Researcher: The target is the bacterial anti-sigma F factor: MRNEMNLSFSAQSQNESFARVTVGAFIAQLDPTMDEMTEIKTVVSEAVTNAIIHGYQGQPDGVVYIHASIDQGVFELTIRDEGMGISDVEEARQPLYTTKPELERSGMGFTIMENFMDEVKVVSEPMIGTTVFLKKHLTKSKAICN

The starting binder is a 76-residue minibinder: DDDDDDDDEDDALLAALYGILGAAYQVYISYRQYVFHLRQANGEDEEVNRLLEIIEKIMEALIKEIIEVRRRKRRR

A model of the two together, with the target as the first chain:
Amino acid sequence: MRNEMNLSFSAQSQNESFARVTVGAFIAQLDPTMDEMTEIKTVVSEAVTNAIIHGYQGQPDGVVYIHASIDQGVFELTIRDEGMGISDVEEARQPLYTTKPELERSGMGFTIMENFMDEVKVVSEPMIGTTVFLKKHLTKSKAICN
Amino acid sequence: DDDDDDDDEDDALLAALYGILGAAYQVYISYRQYVFHLRQANGEDEEVNRLLEIIEKIMEALIKEIIEVRRRKRRR
Repeated sequence: MRNEMNLSFSAQSQNESFARVTVGAFIAQLDPTMDEMTEIKTVVSEAVTNAIIHGYQGQPDGVVYIHASIDQGVFELTIRDEGMGISDVEEARQPLYTTKPELERSGMGFTIMENFMDEVKVVSEPMIGTTVFLKKHLTKSKAICN
Repeated sequence: DDDDDDDDEDDALLAALYGILGAAYQVYISYRQYVFHLRQANGEDEEVNRLLEIIEKIMEALIKEIIEVRRRKRRR
């Protein structure tokens, strides 16, 4: 059975933790491993912070939109902003890449998303916004060892 | 399975690394946001930027270690 939720909030720094906790509560329904939970929460933190800082550049009037779905053990996550967008998506996706030495850092870039998620897709147009699509195949529920 | 010593050591290490990641990443995100706002208000600050770079390298090292331990487990 497919389950899904939508969440939106203003681009304020305190809403990063709100988004992280809310997505965590949503995926808890699949009884993910603690490792999977940590990976997904970390990815949410990175993606939402990128939308707030780089998408909206500190303007709190922007809105961040999150869509999450769970279907047959497959978790899909979409984070969208309507901020300034990314001019070179391919360059920004490279592992360990720093896009600008001092100005346009995306934190750790997309490295964490690409290492913790099974699929990462970025759609972005300058002055329109950025959407990051993420997918992870969760491990089937299993008894807790130890 | 309770008889694989190498598996148990890697499981314990991985659990510790993920625990550290969960806590440390929140601190890192908070500091990254703080640095961003400081730059907007006061411009670039060399010491603040240097500390952020150090923290980023630490986070990168932590993630690389997690990936390496996971890769090691899959080879068995």

Where does it sit?

Modeller: Its first helix lies across a mostly helical target surface, from Asp35 and Glu39 past Glu46 and Thr49 to the loop at Gln57. Its second helix covers target Met108, Ile112 and Phe116. All structures and binding effects here are model predictions, so experiments could show something different.

Researcher: What does Gln33→Phe do in the binder's first helix?

Modeller: It is predicted to improve binding, and becomes the incumbent. Glutamine touches target Ser13 and hydrogen-bonds to Thr49. The ring gives up that bond but packs against both residues, plus Glu16, Ile52 and Ile53. Covering those nonpolar isoleucines probably outweighs the loss.

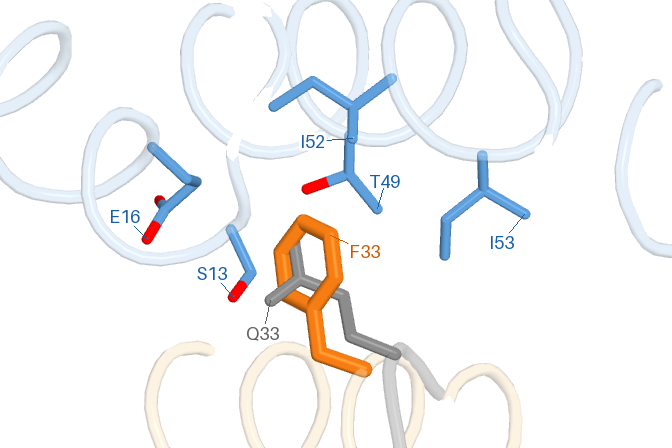
Gln33→Phe near Thr49, Ile52 and Ile53, with the old side chain gray, the new one orange and target residues blue. Only one of the repeated predictions is pictured each time, with dashes for its possible hydrogen bonds; the discussion ignores those that don't recur across predictions.

Researcher: And Phe36→Tyr/Leu38→Ile/Ile63→Glu?

Modeller: That candidate scores below the incumbent, although Tyr36 adds hydrogen bonds to the target backbone at Gln57 and Gly58. Binder position 38 has no steady contact either way. Glu63 puts a charge against nonpolar target Ile112, a plausible cost, though the mutations cannot be separated.

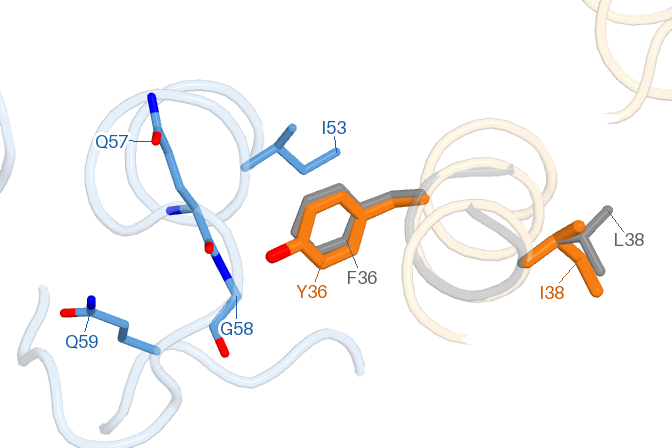
Phe36→Tyr and Leu38→Ile, with target Ile53, Gln57 and Gly58.

Researcher: What about Arg32→Lys?

Modeller: It is predicted to be neutral, so arginine stays. Arg32 forms a salt bridge with target Glu46 and a hydrogen bond to Asn50. Lysine loses both and rests against Thr49 and Ile53, suggesting those polar links add little overall.

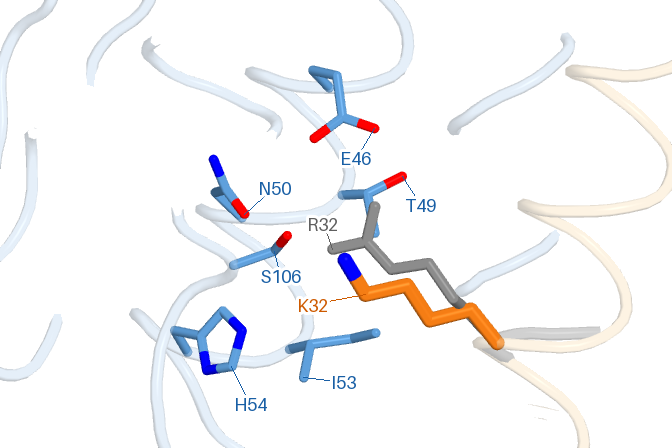
Arg32→Lys, with target Glu46, Thr49, Asn50 and Ile53.

Researcher: How does Tyr18→Asp fare?

Modeller: It is expected to hurt badly. Tyrosine packs against target Asp35, Thr38 and Glu39, hydrogen-bonding to the last, whereas aspartate hardly reaches the surface. Removing the ring and bringing negative charge toward an acidic patch probably both contribute.

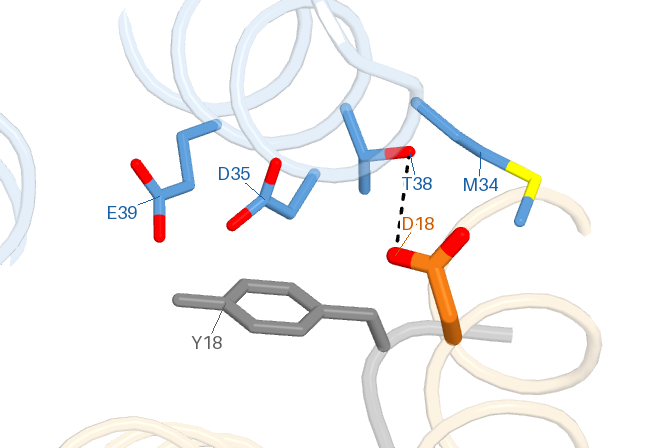
Tyr18→Asp, with target Asp35, Thr38 and Glu39.

Researcher: What happens with Tyr18→Phe/Tyr25→His?

Modeller: The calculation favors the pair, and both carry forward. Phe18 loses the hydrogen bond to target Glu39, but keeps the packing and adds Phe116. His25 retains the bond to target Glu46 and contact with Thr42, while leaving Ser45 and Ile112. Neither mutation earns separate credit, but the hydroxyl at 18 appears dispensable.

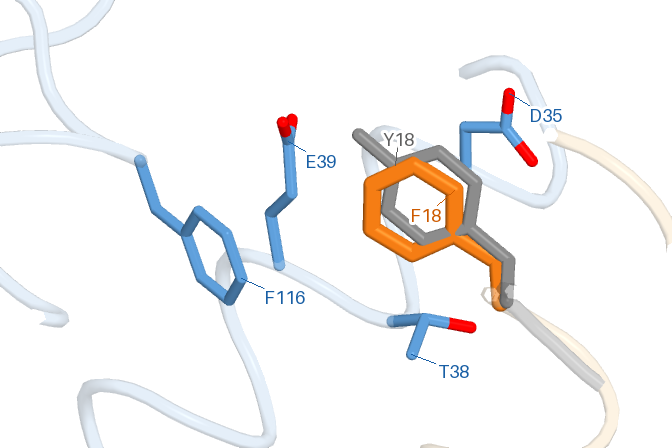
Tyr18→Phe, with target Asp35, Thr38, Glu39 and Phe116.

Researcher: And Leu21→Lys/Lys64→Leu/Arg70→Glu?

Modeller: This scores far below the incumbent. Lys21 loses leucine's contact with target Phe116. In the second helix, Glu70 replaces a salt bridge to target Glu39 with likely repulsion from Glu39 and Asp35. Binder Phe18 also loses some packing. Leu64 reaches target Met108 and binder Arg74 picks up Glu39, apparently without compensating.

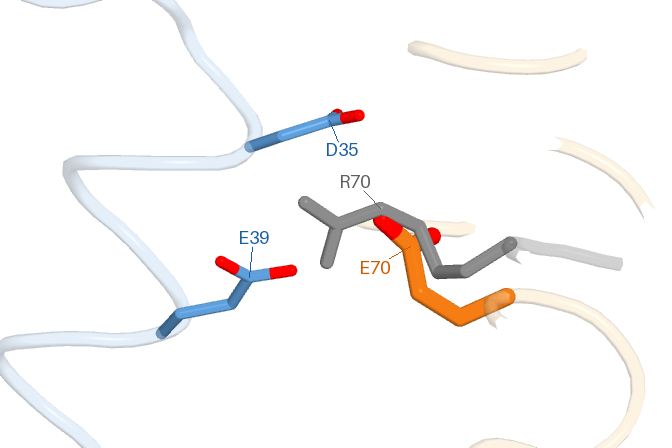
Arg70→Glu near target Asp35 and Glu39, with the old binder laid onto the new pose.

Researcher: What of His25→Lys/Gln40→Leu/Arg70→Lys?

Modeller: It is predicted to impair binding severely. Lys25 forms a salt bridge with target Glu46, Lys70 keeps one with Glu39, and Leu40 has no steady contact. However, the pose shifts: binder Phe18 leaves target Asp35 and Glu39, and binder Leu21 leaves Phe116. Matching charges apparently cannot make up for that disrupted packing.

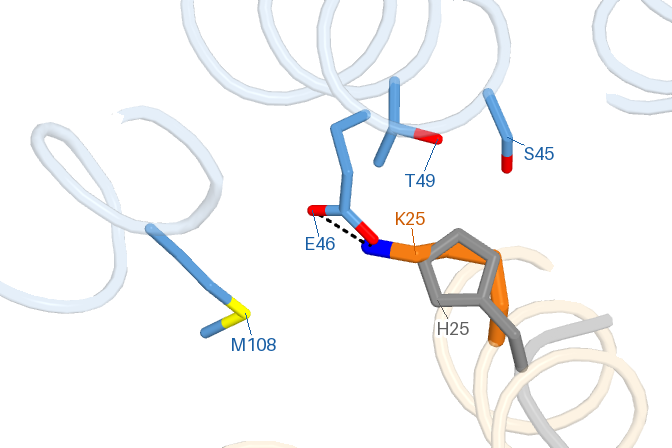
His25→Lys near target Glu46 and Thr49, with the old binder laid onto the new pose.

Researcher: Does Glu56→Gln matter?

Modeller: It scores level with the incumbent and is not kept. This second-helix position goes from grazing target Met108 to packing against it, seemingly too small a change to count.

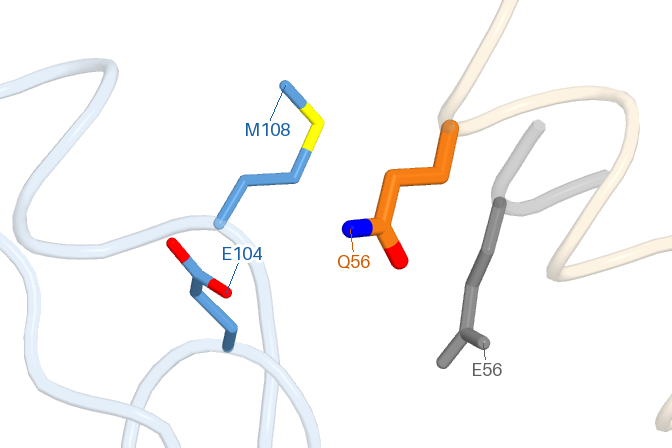
Glu56→Gln, with target Glu104 and Met108.

Researcher: How about Arg32→Lys, now with Phe18 and His25 present?

Modeller: The predicted effect is again neutral. Lysine only brushes target Glu46, Thr49 and Ile53, yet losing arginine's salt bridge and hydrogen bond carries no evident cost.

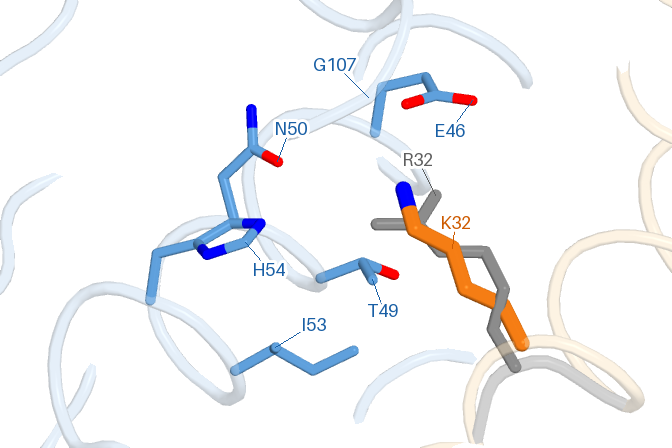
Arg32→Lys, with target Glu46, Asn50 and Ile53.

Researcher: And Gln26→Glu/Tyr28→Arg/Phe36→Asn?

Modeller: The calculation disfavors it. Glu26 loses glutamine's contact with target Arg20, despite their opposite charges. Arg28 trades packing on target Met108 for a salt bridge with Glu46. Asn36 still touches target Ile53 but no longer the Gln57–Gly58 loop. Removing two aromatic rings may cost more than the bridge returns.

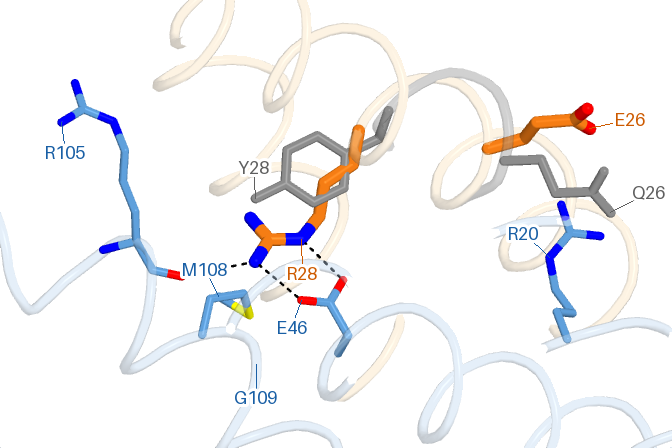
Tyr28→Arg and Gln26→Glu, with target Arg20, Glu46 and Met108.

Researcher: What does Arg32→Thr/Arg74→Ile give?

Modeller: It scores about the same, and the incumbent stands. Threonine makes only glancing contact with target Thr49 and Ile53, and binder position 74 has no steady partner before or after. Even the positive charge at 32 looks optional.

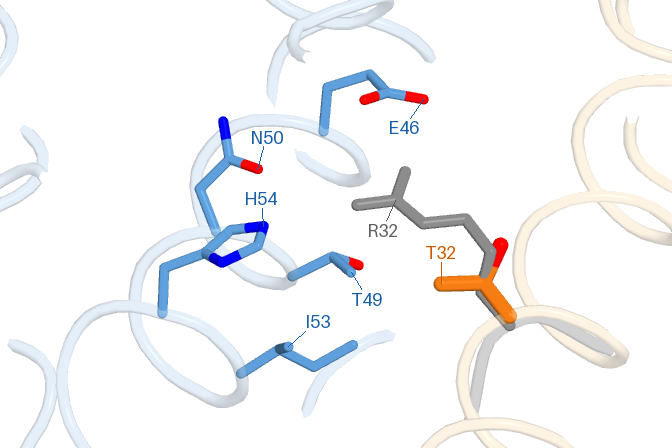
Arg32→Thr, with target Glu46, Thr49 and Ile53.

Researcher: And Leu21→Phe/Asn42→Gln/Ile63→Leu?

Modeller: This is predicted to be beneficial, and all three join the incumbent. Phe21 keeps target Phe116, exchanges Thr38 for Thr42 and adds Ile112. Leu63 touches target Ile112 and Phe116 just as isoleucine does, while binder position 42 stays out of steady contact. Fuller coverage of this hydrophobic patch is a likely reason, though no mutation is isolated.

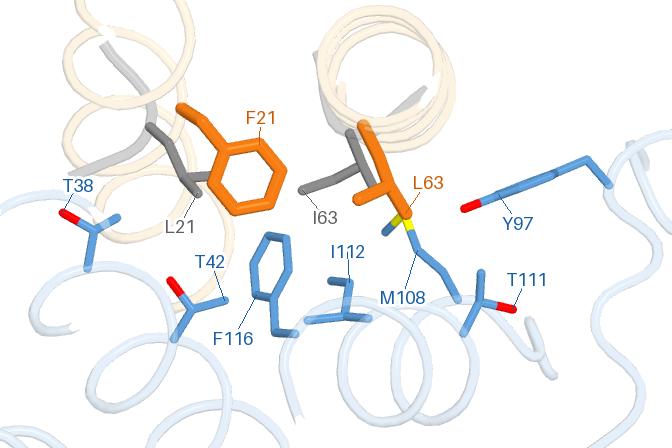
Ile63→Leu and Leu21→Phe, with target Thr42, Ile112 and Phe116.

Researcher: What about Asp8→Ala/Glu56→Gln?

Modeller: The calculation is indifferent, so neither is kept. Binder position 8 has no steady contact with either side chain. Gln56 now leans on target Arg105 rather than Met108, with no apparent benefit.

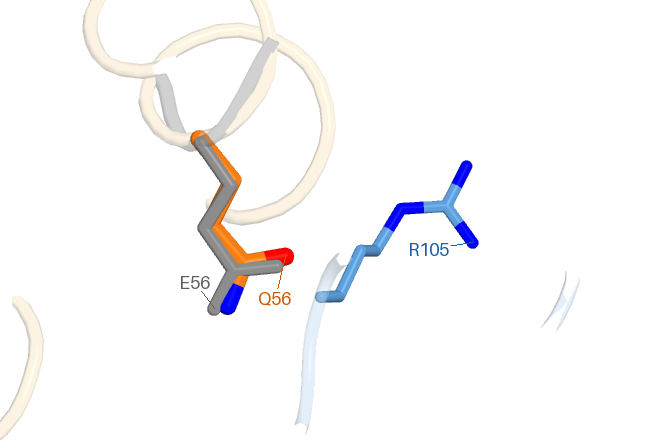
Glu56→Gln, with target Arg105.

Researcher: And Arg32→Lys in this incumbent?

Modeller: Predicted binding is essentially unchanged. The links to target Glu46 and Asn50 disappear, as does binder Ile29's contact with target Ser45. Position 32 remains tolerant, and arginine stays.

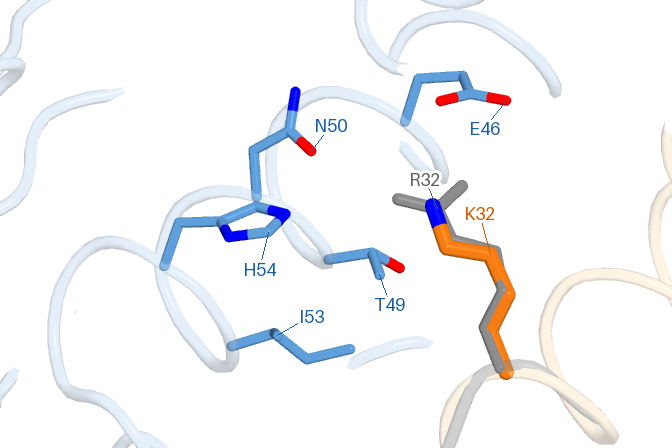
Arg32→Lys, with target Glu46, Thr49 and Asn50.

Researcher: How does Gln40→Arg compare?

Modeller: It scores alongside the incumbent without displacing it. Glutamine skims the target loop, whereas arginine packs on Gly58 and hydrogen-bonds to its backbone. At the interface's edge, such a bond may merely replace one with water.

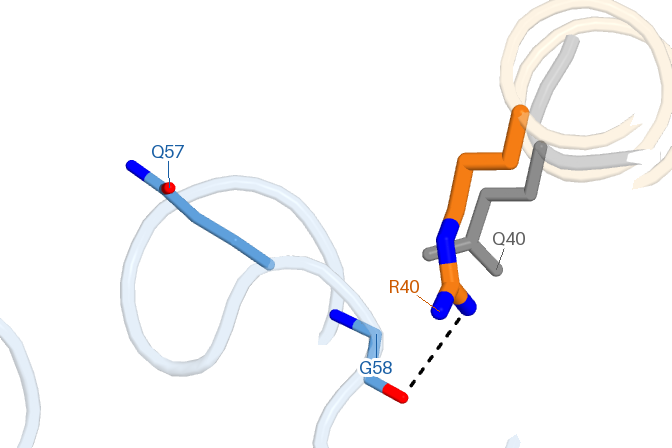
Gln40→Arg, with target Gln57 and Gly58.

Researcher: And Lys57→Arg/Glu60→Met/Lys73→Met?

Modeller: These are predicted to be neutral together and are set aside. Binder positions 57 and 73 make no steady contact. Met60 packs against target Met108 as glutamate already does, so making it nonpolar brings no visible gain.

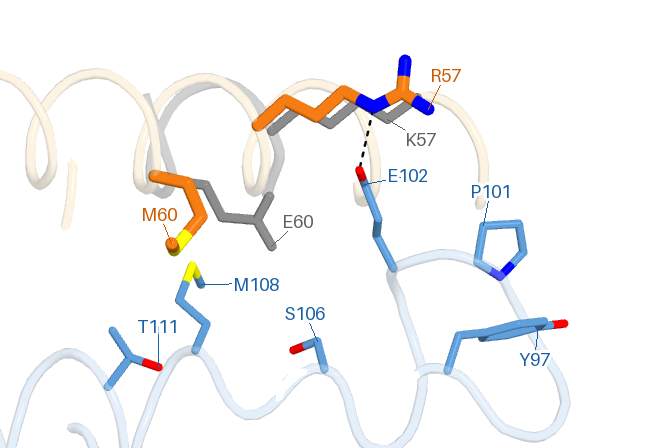
Glu60→Met and Lys57→Arg, with target Tyr97, Met108 and Thr111.

Researcher: What does Gln26→Trp/Glu56→Leu do?

Modeller: It is expected to hurt, so the incumbent remains. Leu56 gains packing on target Met108, but bulky Trp26 scarcely meets target Arg20, where glutamine packs. Binder Arg32 also ends up near the like charge of target Arg105. Either effect could contribute.

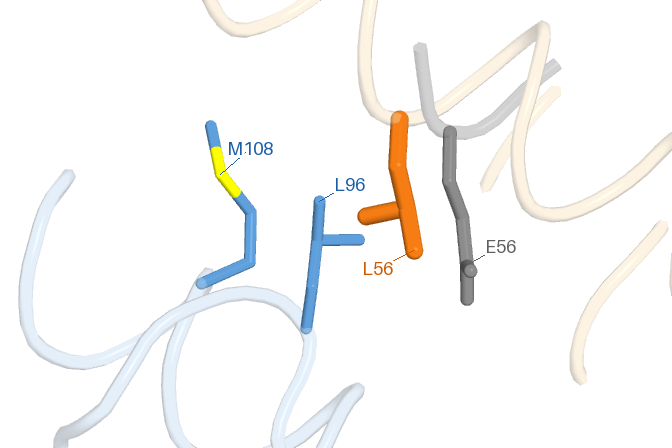
Glu56→Leu, with target Leu96 and Met108.

Researcher: Which design comes out best overall?

Modeller: The one carrying Tyr18→Phe/Leu21→Phe/Tyr25→His/Gln33→Phe/Asn42→Gln/Ile63→Leu. It scores far above the start, with a confidently predicted interface. Its sequence is: DDDDDDDDEDDALLAALFGIFGAAHQVYISYRFYVFHLRQAQGEDEEVNRLLEIIEKIMEALLKEIIEVRRRKRRR

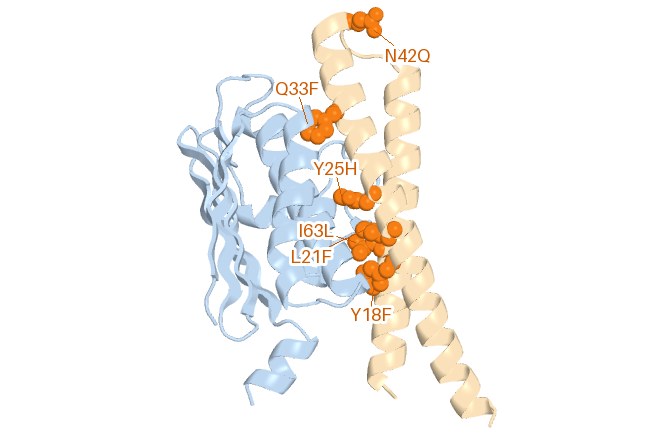
The final complex, with the target pale blue, the binder pale orange and side chains that differ from the start as orange spheres.

Researcher: So what does this target want from a binder?

Modeller: The predictions favor nonpolar packing along the first helix. Binder Phe33 covers target Ile52 and Ile53, the clearest individual gain. Position 18 wants an aromatic ring over target Thr38, while binder Phe21 and Leu63 cover target Ile112 and Phe116. His25 suits target Glu46, and a positive residue at 70 complements target Glu39. Binder Gln26, Tyr28 and Phe36 seem worth keeping, though that evidence comes from combined mutations.

The calculations argue against acidic residues at binder positions 18 and 70, and more tentatively against charges at 21 and 63 or lysine at 25. Positions 32, 40 and 60 tolerate the substitutions described, and extra polar links at the rim show no predicted advantage.